# Reading an antibody interface on a bacterial Xre/MbcA/ParS-like antitoxin domain

A leucine on a target loop sits in the middle of this site, with three aromatic side chains of the starting antibody gathered around it. Two aspartates lie further along the loop, and nearby helices supply a mix of hydrophobic and charged residues. The target is a bacterial antitoxin Xre/MbcA/ParS-like toxin-binding domain-containing protein, and the binder is an antibody Fv.

Target sequence: MTAINTASDPITQVHRQAVAAPLTEVAGLLQEVLSRRLTAFIAGVKDGKTVSRWANGEVTEIREHETEQRLRTAYEIAQLLLLHDSPQTVKAWFIGLNPQLDDRSPAEVIREGQLREALAAARAFVVGG

Starting design: VH: QVQLQESGPGLVKPSETLSLTCTVSGFSISGRFWHWVRQAPGKGLEWLGVINGFGFRKYNTPFTSRLTISVDTSKNQFSLKLSSVTAADTAVYYCARKEARVFGHWGQGTLVTVSS VL: EIVLTQSPDFQSVTPKEKVTITCRASQSVLKYLHWYQQKPDQSPKLLIKHASTLESGIPSRFSGSGSGTDFTLTINSLEAEDAATYYCQQSSSWPATFGQGTKLEIK

Backbone model:
Amino acid sequence: MTAINTASDPITQVHRQAVAAPLTEVAGLLQEVLSRRLTAFIAGVKDGKTVSRWANGEVTEIREHETEQRLRTAYEIAQLLLLHDSPQTVKAWFIGLNPQLDDRSPAEVIREGQLREALAAARAFVVGG
Amino acid sequence: QVQLQESGPGLVKPSETLSLTCTVSGFSISGRFWHWVRQAPGKGLEWLGVINGFGFRKYNTPFTSRLTISVDTSKNQFSLKLSSVTAADTAVYYCARKEARVFGHWGQGTLVTVSS
Amino acid sequence: EIVLTQSPDFQSVTPKEKVTITCRASQSVLKYLHWYQQKPDQSPKLLIKHASTLESGIPSRFSGSGSGTDFTLTINSLEAEDAATYYCQQSSSWPATFGQGTKLEIK
């Protein structure tokens, strides 16, 4: 029995993509899967125009570190879930009550800056818990 | 300070639709879970359903055919419609916010009487 | 659906006495059992969350204990203002359910 190669591990690969992906890809995926409004909520920005400007390349850099962390965490989670689930299921996961998160939604937990907790919930969902 | 206030008619005729609105102040309605709970006179509390601003909905099983909960994020309000009411639907109706598994914020409640 | 059964349904109590109210769940709710106080013509007020955590602003004479299926609300040295109906509520599984209530009166 050969050991699992960490370079081919989907969880590790998704994490690397989330760190390295350009803002246009991060915002583009999130607005397509979650909508602009939910993406704006998660990021903690006022409206979806900001998300559109990121996705279109009109803004290439996010000034606020916490905003970028929220976005990239949401992107990592979305990519993890998309490995096996439809975009509709992924959005439903982001907005629904999550018992591991004290009946809060993953979207609000990310917005509140509890990024490790949201990632742990997503990883538990992926491995079938 | 989060405050919730129910509004709507206090009297509804049998077979008609009960309609209530909860106005939320001091907090944005988006991203939280907003509930309706009712209490018939002299009776206990009965959970009706929940909504959030992004499309999550769930209703208590006896009400799935008659209950609609909706949200208007631009007005910071959520609403209840209960169709085909009978005298059994006479109750004080509460809106409430649930966070971390508890109902920590409640409206004052509004009595709705179903009577001809 | 998880049924919560409170005991007693009603109790008449002299001020300064200790009051104990119990809540039994039809299946384990872990520690996701909460207590509310409701005075006449008022909305419920959260007292105790997660079986034993006192909500901010609630007097220390209130305490809660238990886990799993058996829970207790205790009022040490009852005061006249504590005359109310008390409800337990579980948040372990859908739907949220409440106990039938315990009405507490002061002699």

All the structures and binding outcomes here are computed, and none is a measurement. Numbering runs sequentially along each chain, without an antibody numbering scheme. Binder residues are marked VH or VL, and unmarked residues belong to the target.

At the start, VH F33, VH F56 and VL W94 surround that leucine, L97. VH F54 lies against the helical residues R37, L38, F41 and I95. VH R32 forms salt bridges with E108 and E112, and VH R101 does the same with D102 and D103. Each round edits the current lead, meaning the best design so far, and is judged against it.

## CDR-H1 and CDR-H2 at the loop and helices

Round 1 is VH F33Y, and the prediction classes it as strongly affinity-reducing. The phenylalanine, in CDR-H1, rests against L97, R104 and S105. Tyrosine adds only a hydroxyl, but that group needs both room and a polar partner. The variant yields no reliable bound structure, so its contacts cannot tell us what goes wrong. The starting design remains the lead.

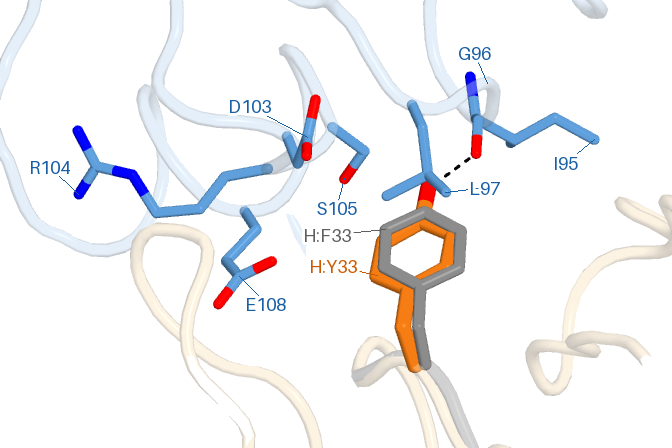
VH F33Y, with the old side chain in gray, the new one in orange, and target residues including L97, R104 and S105 in blue. In every panel, a dashed line is a polar contact in that particular model; the text counts only contacts that most of the models share.

When VH G53D is applied in round 2, binding should strengthen considerably. The glycine, in CDR-H2, holds R37 through a backbone hydrogen bond alone. Aspartate keeps that bond and adds a salt bridge to the same arginine. The likely lesson is that a backbone already positioned beside a charged residue is a good place to mount the opposite charge. VH D53 is carried forward.

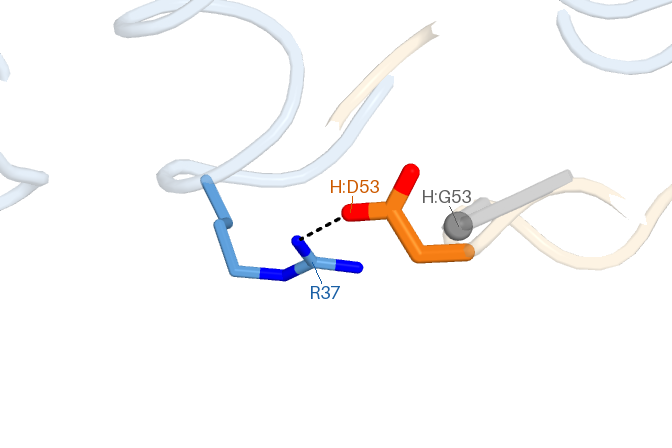
VH G53D beside target R37.

## CDR-H2 and CDR-H3 around I95 and the aspartate pair

Round 3 combines VH N52W/R101H, and predicted affinity turns out much lower. In the current lead, VH N52 hydrogen bonds to the backbone of I95. VH R101, in CDR-H3, bonds to the backbone of P99 while lying against D102 and D103 and pairing with their charges.

Tryptophan is far bulkier than asparagine, and histidine is shorter than arginine and mostly neutral, so either could do harm. With no dependable pose and two simultaneous edits, the loss cannot be assigned. Neither edit is kept.

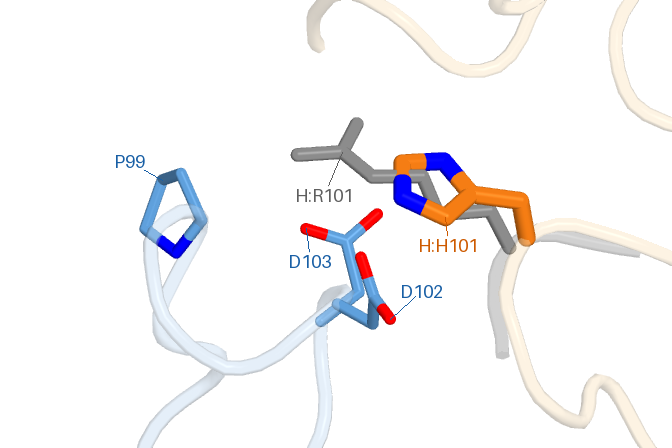
VH R101H near target P99, D102 and D103, with the variant laid onto the earlier design's pose.

The round 4 binder carries VH F54W and is predicted to fall far short of the current lead. Tryptophan touches the same residues as phenylalanine does: R37, L38, F41 and I95. The visible difference is nearby, where VH F56 loses its contact with I95. The larger ring may disturb how the two aromatics share this surface, so a hydrophobic patch does not necessarily reward more bulk. VH F54 stays.

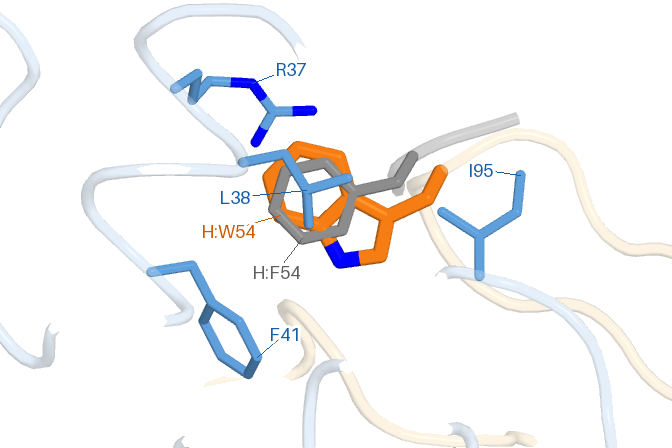
VH F54W with target R37, L38, F41 and I95.

Round 5, VH N52L/R101G, is computed to be strongly affinity-reducing. Leucine lacks the amide that bonds to the I95 backbone, glycine has nothing to offer the aspartates, and neither keeps a stable contact with the target.

The binder also shifts. VH F56 leaves I95, VH K98 loses a salt bridge it makes with D103 in the current lead, and VH R32 moves away from the like-charged R111. Lost polar anchoring is a plausible cause, though this round cannot separate the two edits. Both are dropped.

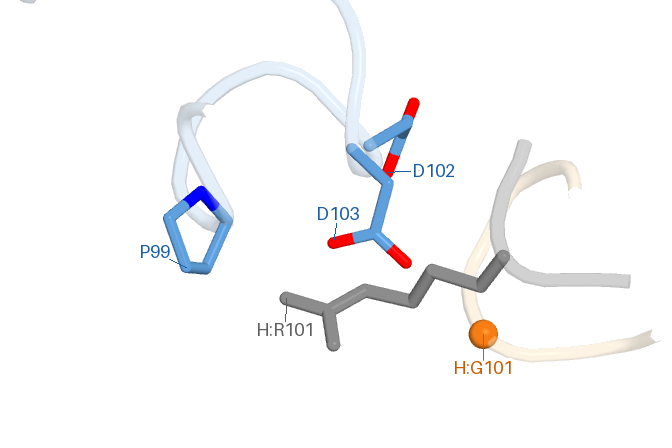
VH R101G with target P99, D102 and D103.

## Around L97

With VL W94M in round 6, binding is expected to strengthen. This CDR-L3 tryptophan touches L97 in the starting design, but in the current lead it no longer holds a consistent contact. Methionine does reach L97. Its flexible, nonpolar side chain can probably settle against the leucine more easily than a rigid indole. VL M94 joins VH D53 in the lead.

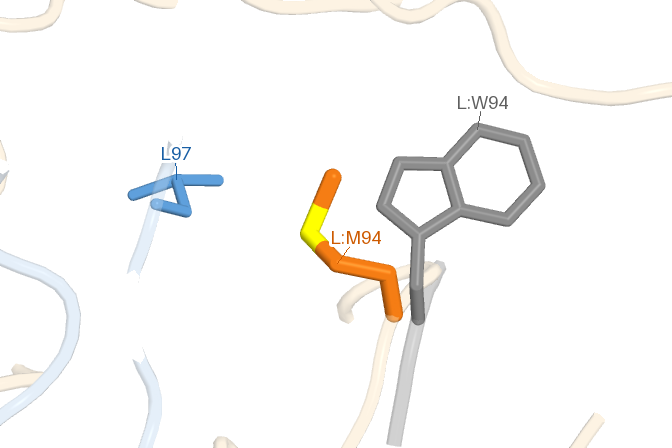
VL W94M beside target L97.

In round 7, modelled affinity after VH F56D comes out much lower. The CDR-H2 phenylalanine covers I95, G96 and L97. Aspartate still touches I95 and G96 and even gains a hydrogen bond to the L97 backbone, but it gives up the packing against that leucine. VL M94 loses L97 as well, and VH R101 loses both its packing and its salt bridge with D103.

A new hydrogen bond seems to be poor compensation for replacing hydrophobic cover with a charge that is costly to strip of water. The lead keeps VH F56.

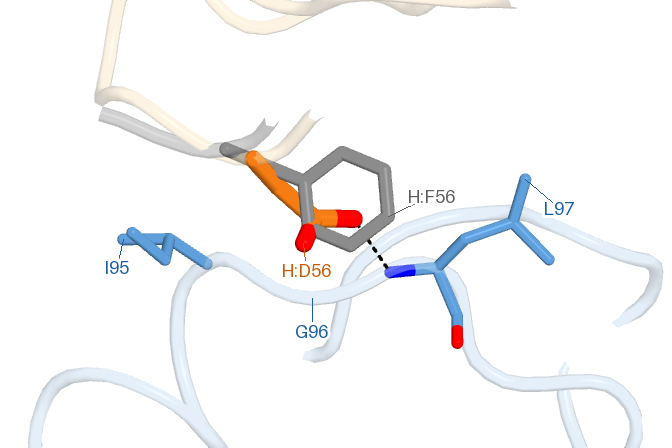
VH F56D with target I95, G96 and L97.

## CDR-H3 at the acidic loop, and CDR-L1

The round 8 binder carries VH A100G/VL K31S and is predicted to outperform the current lead. VH A100 only grazes D102, and the glycine grazes both D102 and D103. VL position 31, in CDR-L1, makes no lasting target contact as either lysine or serine.

These contacts do not explain the gain. Glycine might let CDR-H3 relax next to VH R101, but that is conjecture, and neither edit is tested alone. Both are carried forward.

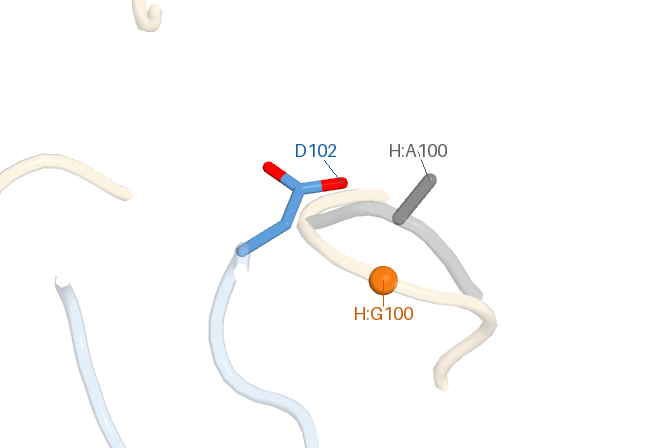
VH A100G beside target D102.

Round 9 is VH R101Y, classed by the prediction as strongly affinity-reducing. Tyrosine looks well connected: it lies against D102 and D103, hydrogen bonds to the backbones of P99 and D102, and also bonds to the D102 side chain. What it lacks is arginine's salt bridges to the two aspartates. Neutral hydrogen bonds appear unable to stand in for a positive charge here, and VH R101 is retained.

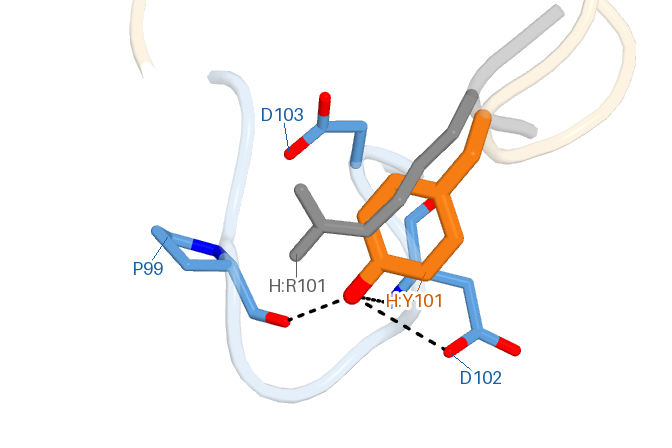
VH R101Y with target P99, D102 and D103.

## CDR-H1 and the surface around E108

When VH R32E is applied in round 10, binding should weaken. In the current lead, this arginine rests on F41 and E108 and forms salt bridges with E108 and E112, although it also sits close to the positive R111. Glutamate loses the packing and the bridges, and puts a negative charge near both target glutamates without pairing with R111. The acidic pair evidently matters more at this spot than the neighbouring arginine. The edit is dropped.

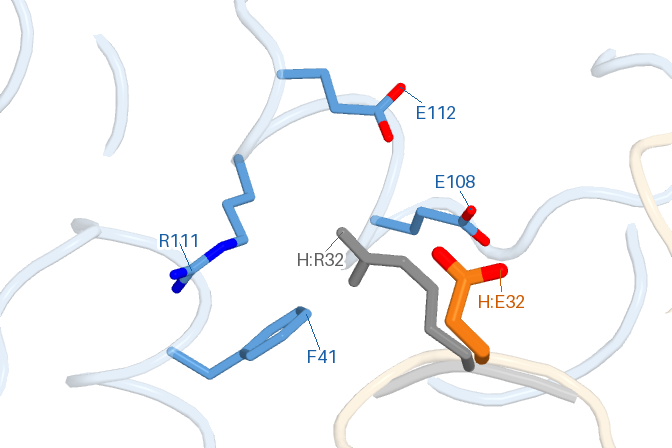
VH R32E with target F41, E108, R111 and E112.

Round 11 applies VH F33Y again, now on the updated lead, and predicted affinity is lower. This time there is a pose to inspect. Phenylalanine contacts G96, L97, R104 and S105. Tyrosine keeps L97 and S105, trades G96 and R104 for E108, and hydrogen bonds to S105 and the I95 backbone.

Meanwhile, VH N52 loses its own bond to the I95 backbone, and VL M94 comes off L97. The hydroxyl seems to win its bonds at the expense of its neighbours, so VH F33 stays.

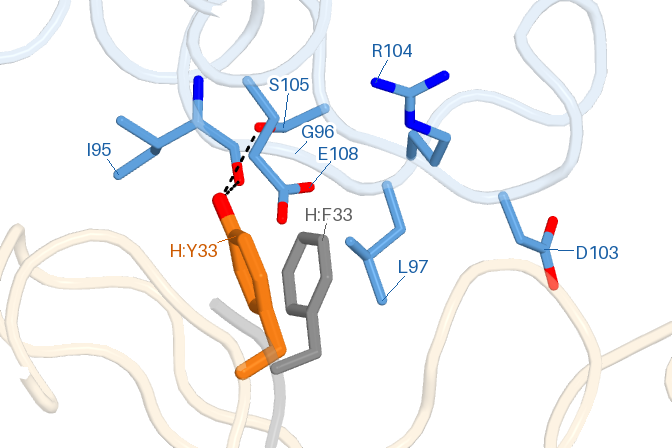
VH F33Y among target I95, G96, L97, R104, S105 and E108.

## The VH loops along the stretch from I95 to S105

The round 12 binder, carrying VH G55M, is expected to underperform the current lead. The glycine sits between VH F54 and VH F56 and only brushes I95, as does the methionine, so the contacts offer no explanation. Glycine allows backbone angles that other residues find costly, and this CDR-H2 turn may rely on that freedom. The lead is unchanged.

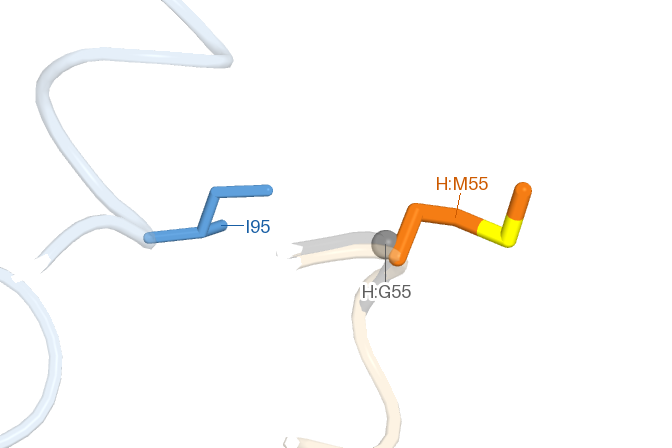
VH G55M beside target I95.

Round 13, VH R101M, is modelled as strongly affinity-reducing. Methionine is long enough to lie against P99, D102 and D103, but it makes neither the salt bridges nor the hydrogen bond to the P99 backbone. Together with the tyrosine result, this suggests that occupying the space is not enough without the charge. The paired edits that put histidine or glycine here fit that reading, though they cannot prove it. The arginine stays.

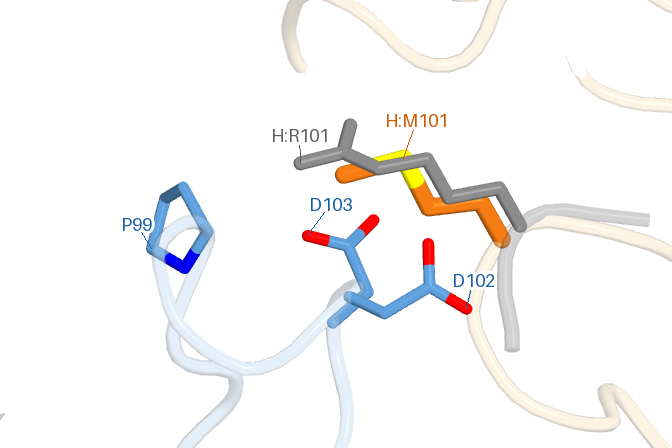
VH R101M with target P99, D102 and D103.

With VH F33L in round 14, binding is predicted to weaken. Where phenylalanine sits firmly against G96, L97, R104 and S105, leucine makes only glancing contact with L97, D103, S105 and E108. It is still hydrophobic, but probably too small and the wrong shape to replace the flat ring. Since tyrosine also fares worse, the position seems to need a close fit, and the edit is not kept.

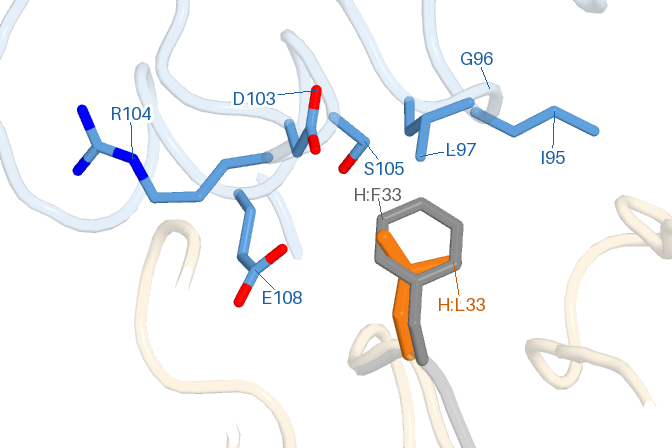
VH F33L among target G96, L97, D103, R104, S105 and E108.

## The whole interface

The best design overall is the lead from round 8, carrying VH G53D/A100G and VL K31S/W94M. It is predicted to bind far better than the starting design, and its interface is modelled with confidence.

Final design: VH: QVQLQESGPGLVKPSETLSLTCTVSGFSISGRFWHWVRQAPGKGLEWLGVINDFGFRKYNTPFTSRLTISVDTSKNQFSLKLSSVTAADTAVYYCARKEGRVFGHWGQGTLVTVSS VL: EIVLTQSPDFQSVTPKEKVTITCRASQSVLSYLHWYQQKPDQSPKLLIKHASTLESGIPSRFSGSGSGTDFTLTINSLEAEDAATYYCQQSSSMPATFGQGTKLEIK

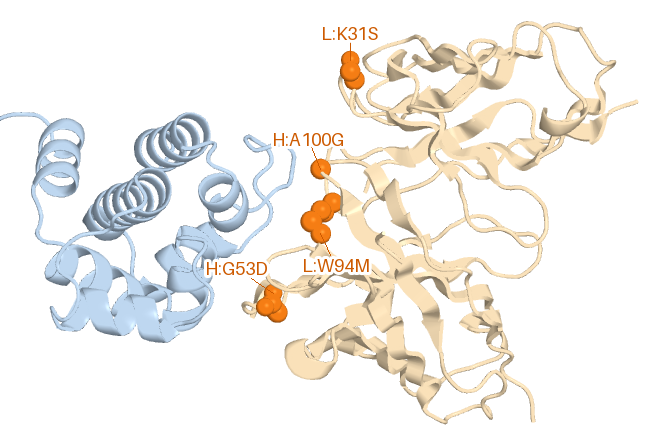
The final complex, with the target in pale blue, the binder in pale orange, and the side chains that differ from the start as orange spheres.

The predictions favor a closely fitted hydrophobic centre. That means phenylalanine at VH 33 and VH 56 around G96 and L97, phenylalanine at VH 54 against R37, L38, F41 and I95, and a flexible methionine at VL 94 reaching L97.

Around that centre, they favor complementary charges: VH D53 for R37, VH R32 for E108 and E112, and especially VH R101 for D102 and D103. VH K98 also pairs with D103, and VH N52 bonds to the I95 backbone, although neither is tested alone. Glycine is preferred over methionine at VH 55, while VH G100 and VL S31 are supported only as a pair.

The predictions argue against enlarging, shrinking or adding polarity to the central phenylalanines in the ways tried here, and against removing or reversing the positive charges that face the acidic patches. They also warn against trusting a new hydrogen bond that comes at the cost of existing packing or a salt bridge.